Reading a greasy patch with polar edges: a nanobody on a sorting domain

How does a binder hold a surface that is greasy in the middle and polar around the rim? The target here is a T9SS type A sorting domain-containing protein from Chitinophagaceae, and the sequence shown may be only one domain of it. The site offers aromatic and aliphatic side chains that need covering, lysines and glutamines close by, and stretches of backbone that can hydrogen-bond. A binder has to bury the grease without stranding the polar groups.

Target sequence: MVKVVRFYPNPASSFINFEFKETRLADFSFKVFNFIGKKVLEINNLTPRTVVNLNDYFRGVYIFQLTDRSGKVVESGKFQVVK

Starting nanobody: QVQLVESGGGLVQAGGSLRLSCAVSGRTFSKYVIGWFRQAPGKEREFVAGINLSMDVSYVADSAKGRFTISRDNAKNSVYLQMDSLKPEDTALYYCAAVRPGSKAGGSLEDSFDYWGQGTQVTVSS

Residues are counted straight along each chain, not by an antibody numbering scheme. On the target, F33, V61 and I63 lie in strands, with K78 and Q80 on strands too, while N34, F35, I36, G37 and K38 form a loop. In the starting nanobody, V33 comes from CDR1, N52, M55, V57 and Y59 from CDR2, and A105 and S112 from CDR3. All structures here are computed models, and every effect comes from comparing a prediction model's scores for the interfaces; nothing is measured. Each step tests one or more swaps on the working design, which is the best so far.

Step 1. What does V33->Y do in CDR1? The binder's V33 rests against F35 and I36 of the target, a small greasy side chain on a greasy loop.

Prediction: the swap comes out behind, and V33 stays. The model finds no reliable placement for Y33. Tyrosine is much larger than valine, so it may simply not fit the space.

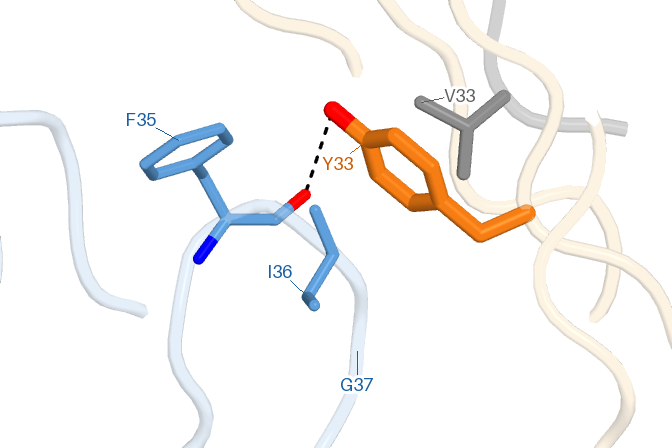
The V33->Y swap near target residues F35, I36 and G37, with the old side chain in gray, the new one in orange and the target in blue. Each close-up shows one of several predicted models, with close polar atoms joined by dashes; the discussion ignores those that don't recur across predictions.

Step 2. What if G50, in CDR2, becomes a lysine (G50->K)? G50 has no side chain and only grazes the target's F35.

Prediction: strongly deleterious, so G50 is kept. K50 has no dependable position in the model. A long, charged chain is probably a poor guest beside a phenylalanine.

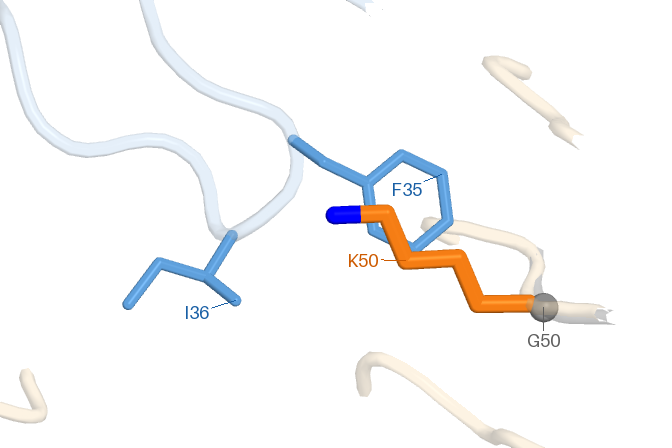
The G50->K variant laid onto the earlier design's pose, with target residues F35 and I36.

Step 3. Can two CDR2 residues change together, M55->Y and Y59->I? M55 covers F33 and I63, while Y59 lies over F35, G60, V61 and Q80.

Prediction: the modelled interface deteriorates, and neither swap is carried forward. Neither new side chain is placed with confidence. The pair exchanges the positions of an aromatic and an aliphatic residue, which may suit the patch less well, but this step cannot say which swap does the harm.

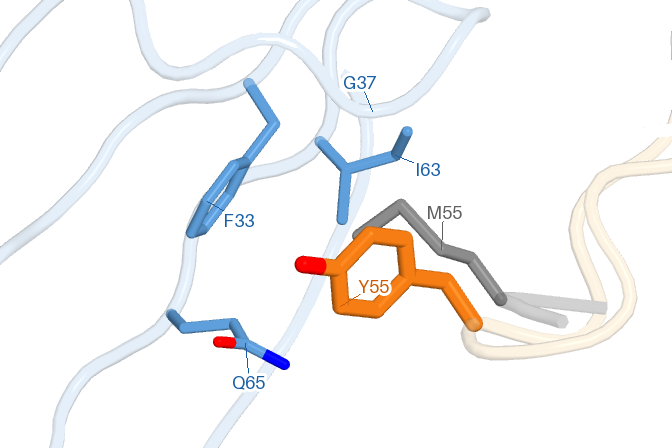
The M55->Y swap beside target residues F33, G37, I63 and Q65.

Step 4. Does S103->H matter in CDR3? S103 makes only slight contact with the target's I36.

Prediction: about neutral, so the working design keeps S103. H103 has no lasting contact with the target, though V57 of the binder now also reaches F35. A side chain that hardly meets the target has little to lose, which probably explains the small effect.

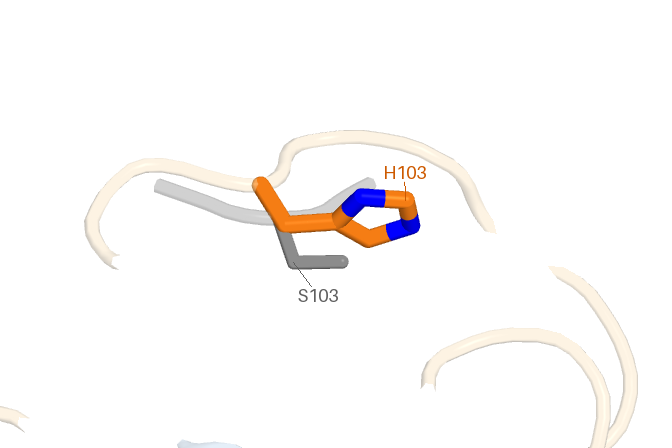
The S103->H swap, with no target residue close enough to be drawn.

Step 5. What follows from N52->Y in CDR2? The side chain of N52 hydrogen-bonds to the backbone of the target's F35.

Prediction: far less likely to bind, by the model, and N52 remains. Y52 gets no trustworthy pose. Tyrosine is polar at its tip but far bulkier than asparagine, so it likely cannot stand in for the compact amide.

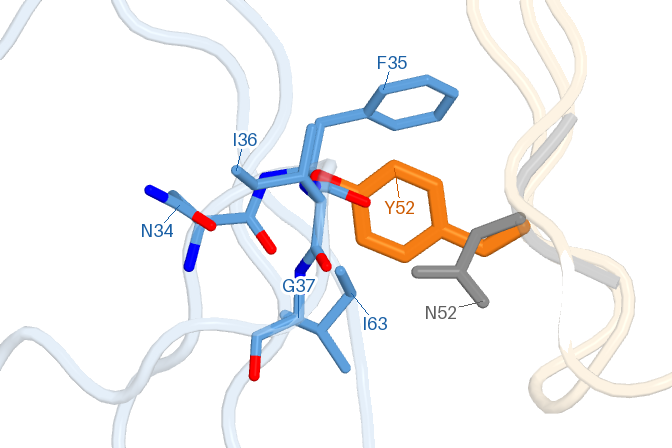
The N52->Y variant laid onto the earlier design's pose, with target residues N34, F35, I36, G37 and I63.

Step 6. And if the same N52 becomes a proline, N52->P? The hydrogen bond to F35's backbone is again what is at stake.

Prediction: the swap falls far behind and is dropped. P52 is not confidently placed either. Proline's side chain cannot hydrogen-bond at all, so losing that bond is a plausible cause.

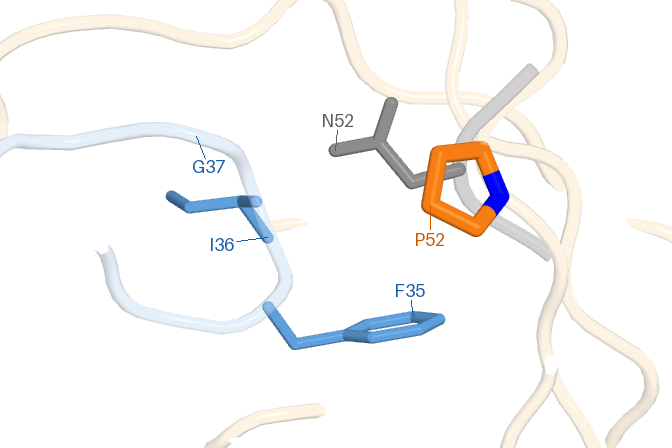
The N52->P variant laid onto the earlier design's pose, with target residues F35, I36 and G37.

Step 7. How does the patch take M55->K together with Y59->T? As before, M55 covers F33 and I63, and Y59 spans F35, G60, V61 and Q80.

Prediction: deleterious, and both original residues stay. The model is unsure where K55 and T59 go. A charge facing grease and a small side chain replacing a broad one both look unfavorable, but the two effects are not separated.

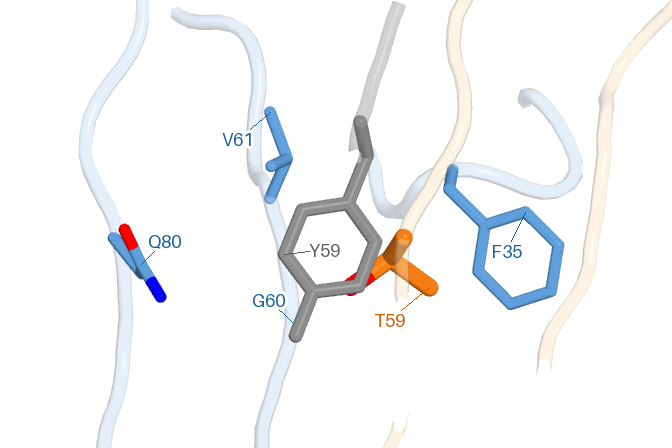
The Y59->T swap beside target residues F35, G60, V61 and Q80.

Step 8. Would a greasy side chain do at position 50, as G50->M? The glycine there only skims F35.

Prediction: the variant comes out behind, and G50 is retained. M50 has no settled pose. Since this side chain is uncharged, size alone may be a problem at this spot.

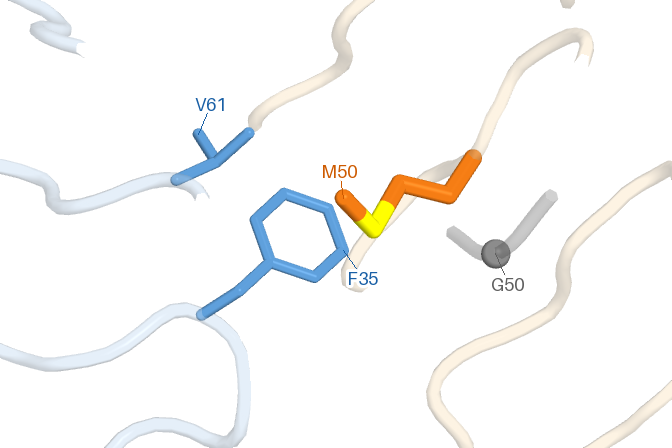
The G50->M swap near target residues F35 and V61.

Step 9. What do two lysines do, V33->K and N52->K? V33 lies against F35 and I36; N52's side chain bonds to F35's backbone.

Prediction: the modelled interface deteriorates sharply, so neither swap is kept. Both lysines lack a confident placement. Putting charge on greasy residues and removing the asparagine amide could each contribute, and the step does not divide the blame.

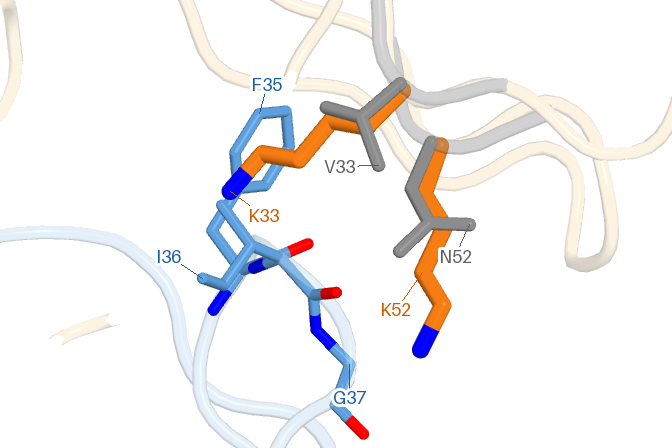
The V33->K and N52->K variant laid onto the earlier design's pose, with target residues F35, I36 and G37.

Step 10. What does S58->E bring to CDR2? S58 touches F35 and K78 of the target only lightly.

Prediction: beneficial, and E58 joins the working design. E58 itself still makes only light contacts, with F35, V61 and K78. Elsewhere, the binder's K65 gains a hydrogen bond to Q80, while A105 loses its contact with I36. A negative charge near the target's positive K78 is a likely source of the gain.

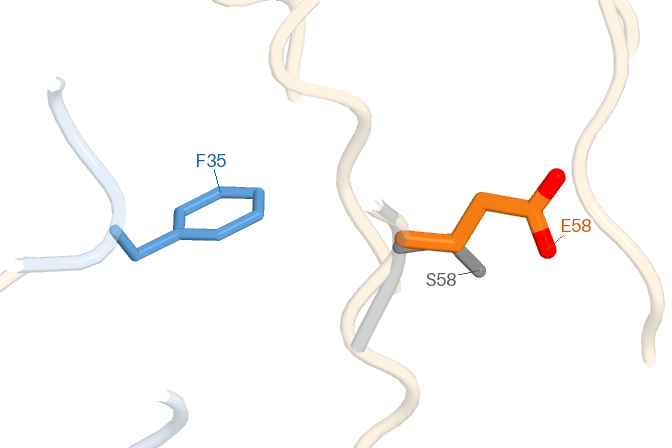
The S58->E swap near target residue F35.

Step 11. Is the hydroxyl of Y59 needed? Y59->F removes it and keeps the ring, which in the working design lies over F35, G60 and V61.

Prediction: the swap is less likely to bind, by the model, and Y59 stays. F59 covers the same three residues, so the listed contacts do not explain the loss. The missing hydroxyl is the only chemical difference, which suggests that a polar tip is useful here.

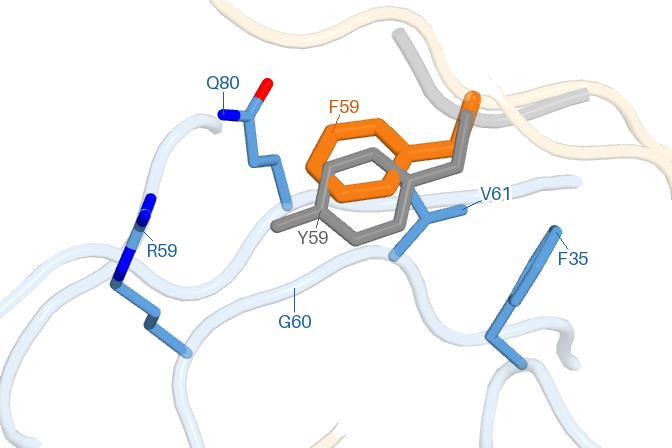
The Y59->F swap beside target residues F35, R59, G60, V61 and Q80.

Step 12. Does an aromatic ring suit position 55, as M55->F? M55 sits over the target's F33 and I63.

Prediction: the swap comes out ahead, and F55 is carried forward. It meets the same two residues, F33 and I63. An aromatic, fully nonpolar side chain probably matches this greasy pair better than methionine does.

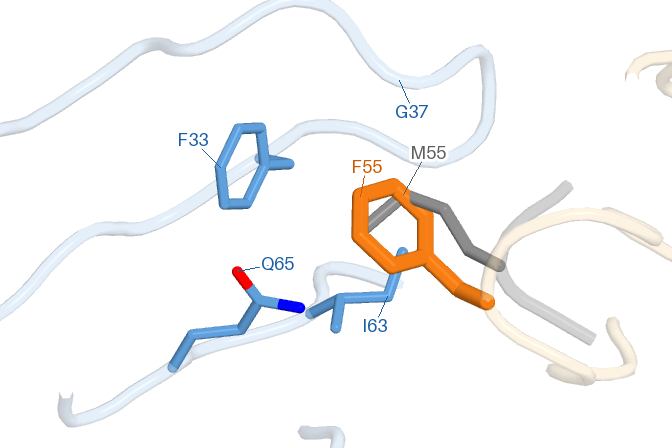
The M55->F swap beside target residues F33, G37, I63 and Q65.

Step 13. Can a leucine replace the tyrosine, as Y59->L? Y59 still covers F35, G60 and V61.

Prediction: deleterious, so Y59 remains. L59 reaches only F35. V57 picks up V61, but the bond between the binder's K65 and the target's Q80 disappears. Leucine is smaller than tyrosine and has no ring or hydroxyl, so it likely covers too little.

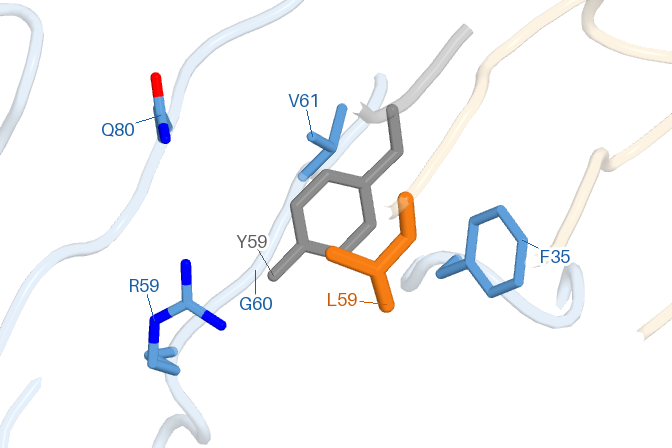
The Y59->L swap beside target residues F35, R59, G60, V61 and Q80.

Step 14. What happens when E58->S is paired with S112->M? In the working design, E58's backbone hydrogen-bonds to K78, and S112, in CDR3, rests on I36.

Prediction: a large step backward, and both swaps are dropped. S58 merely grazes F35 and V61, while M112 still lies on I36. N52 loses its packing against F35, and K65 its bond to Q80. Removing the negative charge near K78 is a reasonable suspect, though the pair is not separated.

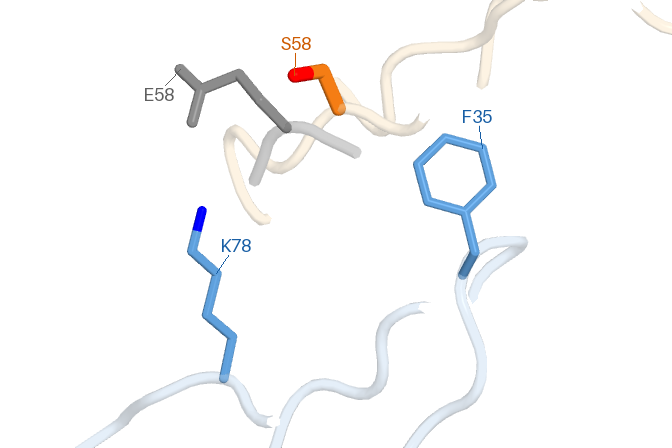
The E58->S swap near target residues F35 and K78.

Step 15. How do F55->Q and G107->D fare together? F55 covers F33 and I63; G107, in CDR3, lightly touches the target's F58.

Prediction: the variant ranks far behind, and the working design is unchanged. Neither new side chain has a reliable pose. A polar amide is a weak match for F33 and I63, but the aspartate may share the fault.

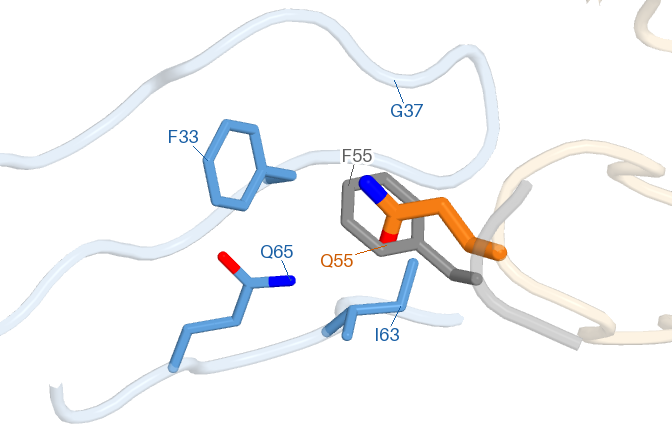
The F55->Q swap beside target residues F33, G37, I63 and Q65.

Step 16. What of two CDR3 swaps, P101->G and S112->M? P101 has no lasting contact with the target, and S112 rests on I36.

Prediction: the modelled interface improves, and both swaps enter the working design. M112 stays on I36 and G101 grazes it. The backbone of G102 now bonds to that of I36, K104's backbone bonds to N34, and F113 also covers I36; N52 no longer packs against F35. A flexible glycine and a larger greasy side chain may both help, but their shares are unknown.

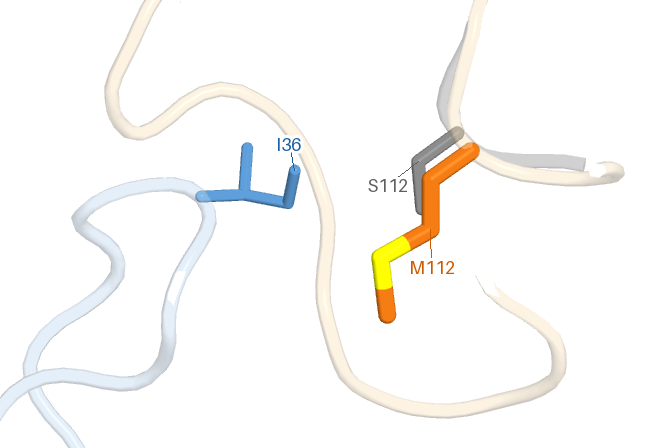
The S112->M swap near target residue I36.

Step 17. Does the loop accept G101->S with G102->P? G101 skims I36, and G102 shares a backbone-to-backbone hydrogen bond with it.

Prediction: strongly deleterious, so both glycines stay. S101 has no steady contact. P102 covers I36, G37 and K38, yet its backbone bond is gone, as are K104's bond to N34 and F113's contact with I36. Proline is rigid, which may disturb the loop, although the serine could also matter.

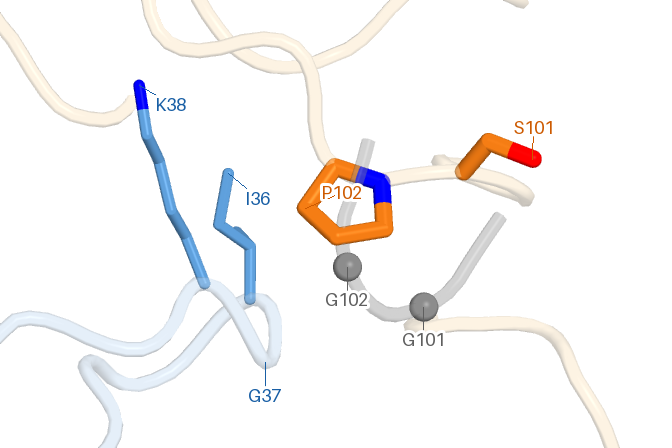
The G101->S and G102->P swaps near target residues I36, G37 and K38.

Step 18. Is any greasy side chain enough at position 55? F55->L tests this where F55 now covers F33, G37, I63 and Q65.

Prediction: the swap falls far behind, and F55 is kept. L55 holds only I63, and V57 loses K78. Leucine is greasy but smaller and not aromatic, so it probably leaves much of the patch uncovered.

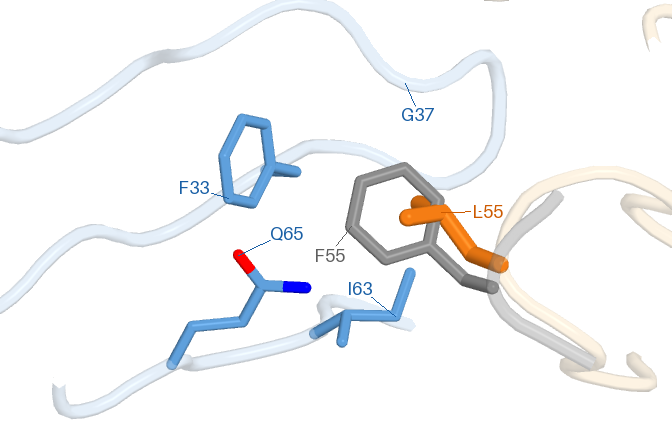
The F55->L swap beside target residues F33, G37, I63 and Q65.

Step 19. What does K104->L change in CDR3? K104 bonds to the target's N34 through its backbone, not its side chain.

Prediction: much less likely to bind, by the model, so K104 stays. L104 lies against K38 instead. F55 loses Q65, and V99 and F113 both lose I36. Leucine has a backbone too, so the lost bond does not follow directly from its chemistry; the contacts show a disturbed loop but not why.

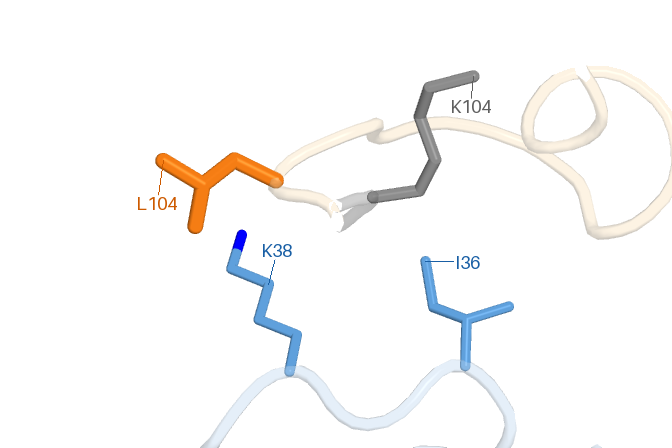
The K104->L swap near target residues I36 and K38.

The best design overall is therefore the one reached at step 16. It carries M55->F, S58->E, P101->G and S112->M, and is predicted to be far better than the starting nanobody, with a confidently modelled interface.

Final design: QVQLVESGGGLVQAGGSLRLSCAVSGRTFSKYVIGWFRQAPGKEREFVAGINLSFDVEYVADSAKGRFTISRDNAKNSVYLQMDSLKPEDTALYYCAAVRGGSKAGGSLEDMFDYWGQGTQVTVSS

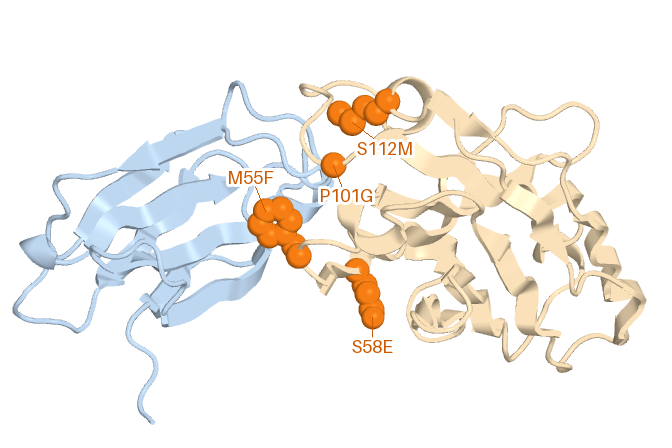
The whole final complex, with the target in pale blue, the binder in pale orange and the side chains that differ from the start as orange spheres.

What does this target want from a binder? The predictions favor a broad, greasy CDR2 with a few well-placed polar groups. Position 55 faces F33 and I63 and does best with phenylalanine: methionine is weaker and leucine much weaker, while tyrosine, lysine and glutamine were tried only alongside other swaps. Position 59 favors tyrosine, ring and hydroxyl together, since phenylalanine and leucine each fall short. Position 52 wants asparagine, whose side chain holds the backbone of F35; tyrosine and proline cost a great deal.

Small residues suit two tight places. Glycine is favored at position 50 over both lysine and methionine, and valine at 33 over tyrosine. At position 58, near K78, glutamate is favored over serine, in keeping with its negative charge.

In CDR3, the loop works largely through its backbone, at G102 toward I36 and at K104 toward N34, while V99, M112 and F113 cover I36. The predictions favor glycine at 101 with methionine at 112, but only as a pair. They advise against serine and proline together at 101 and 102, and against leucine at 104. Position 103 looks tolerant, though it was tested before the loop changed. In general, avoid bulk where the fit is close, charge facing the greasy center, and changes that disturb the CDR3 backbone.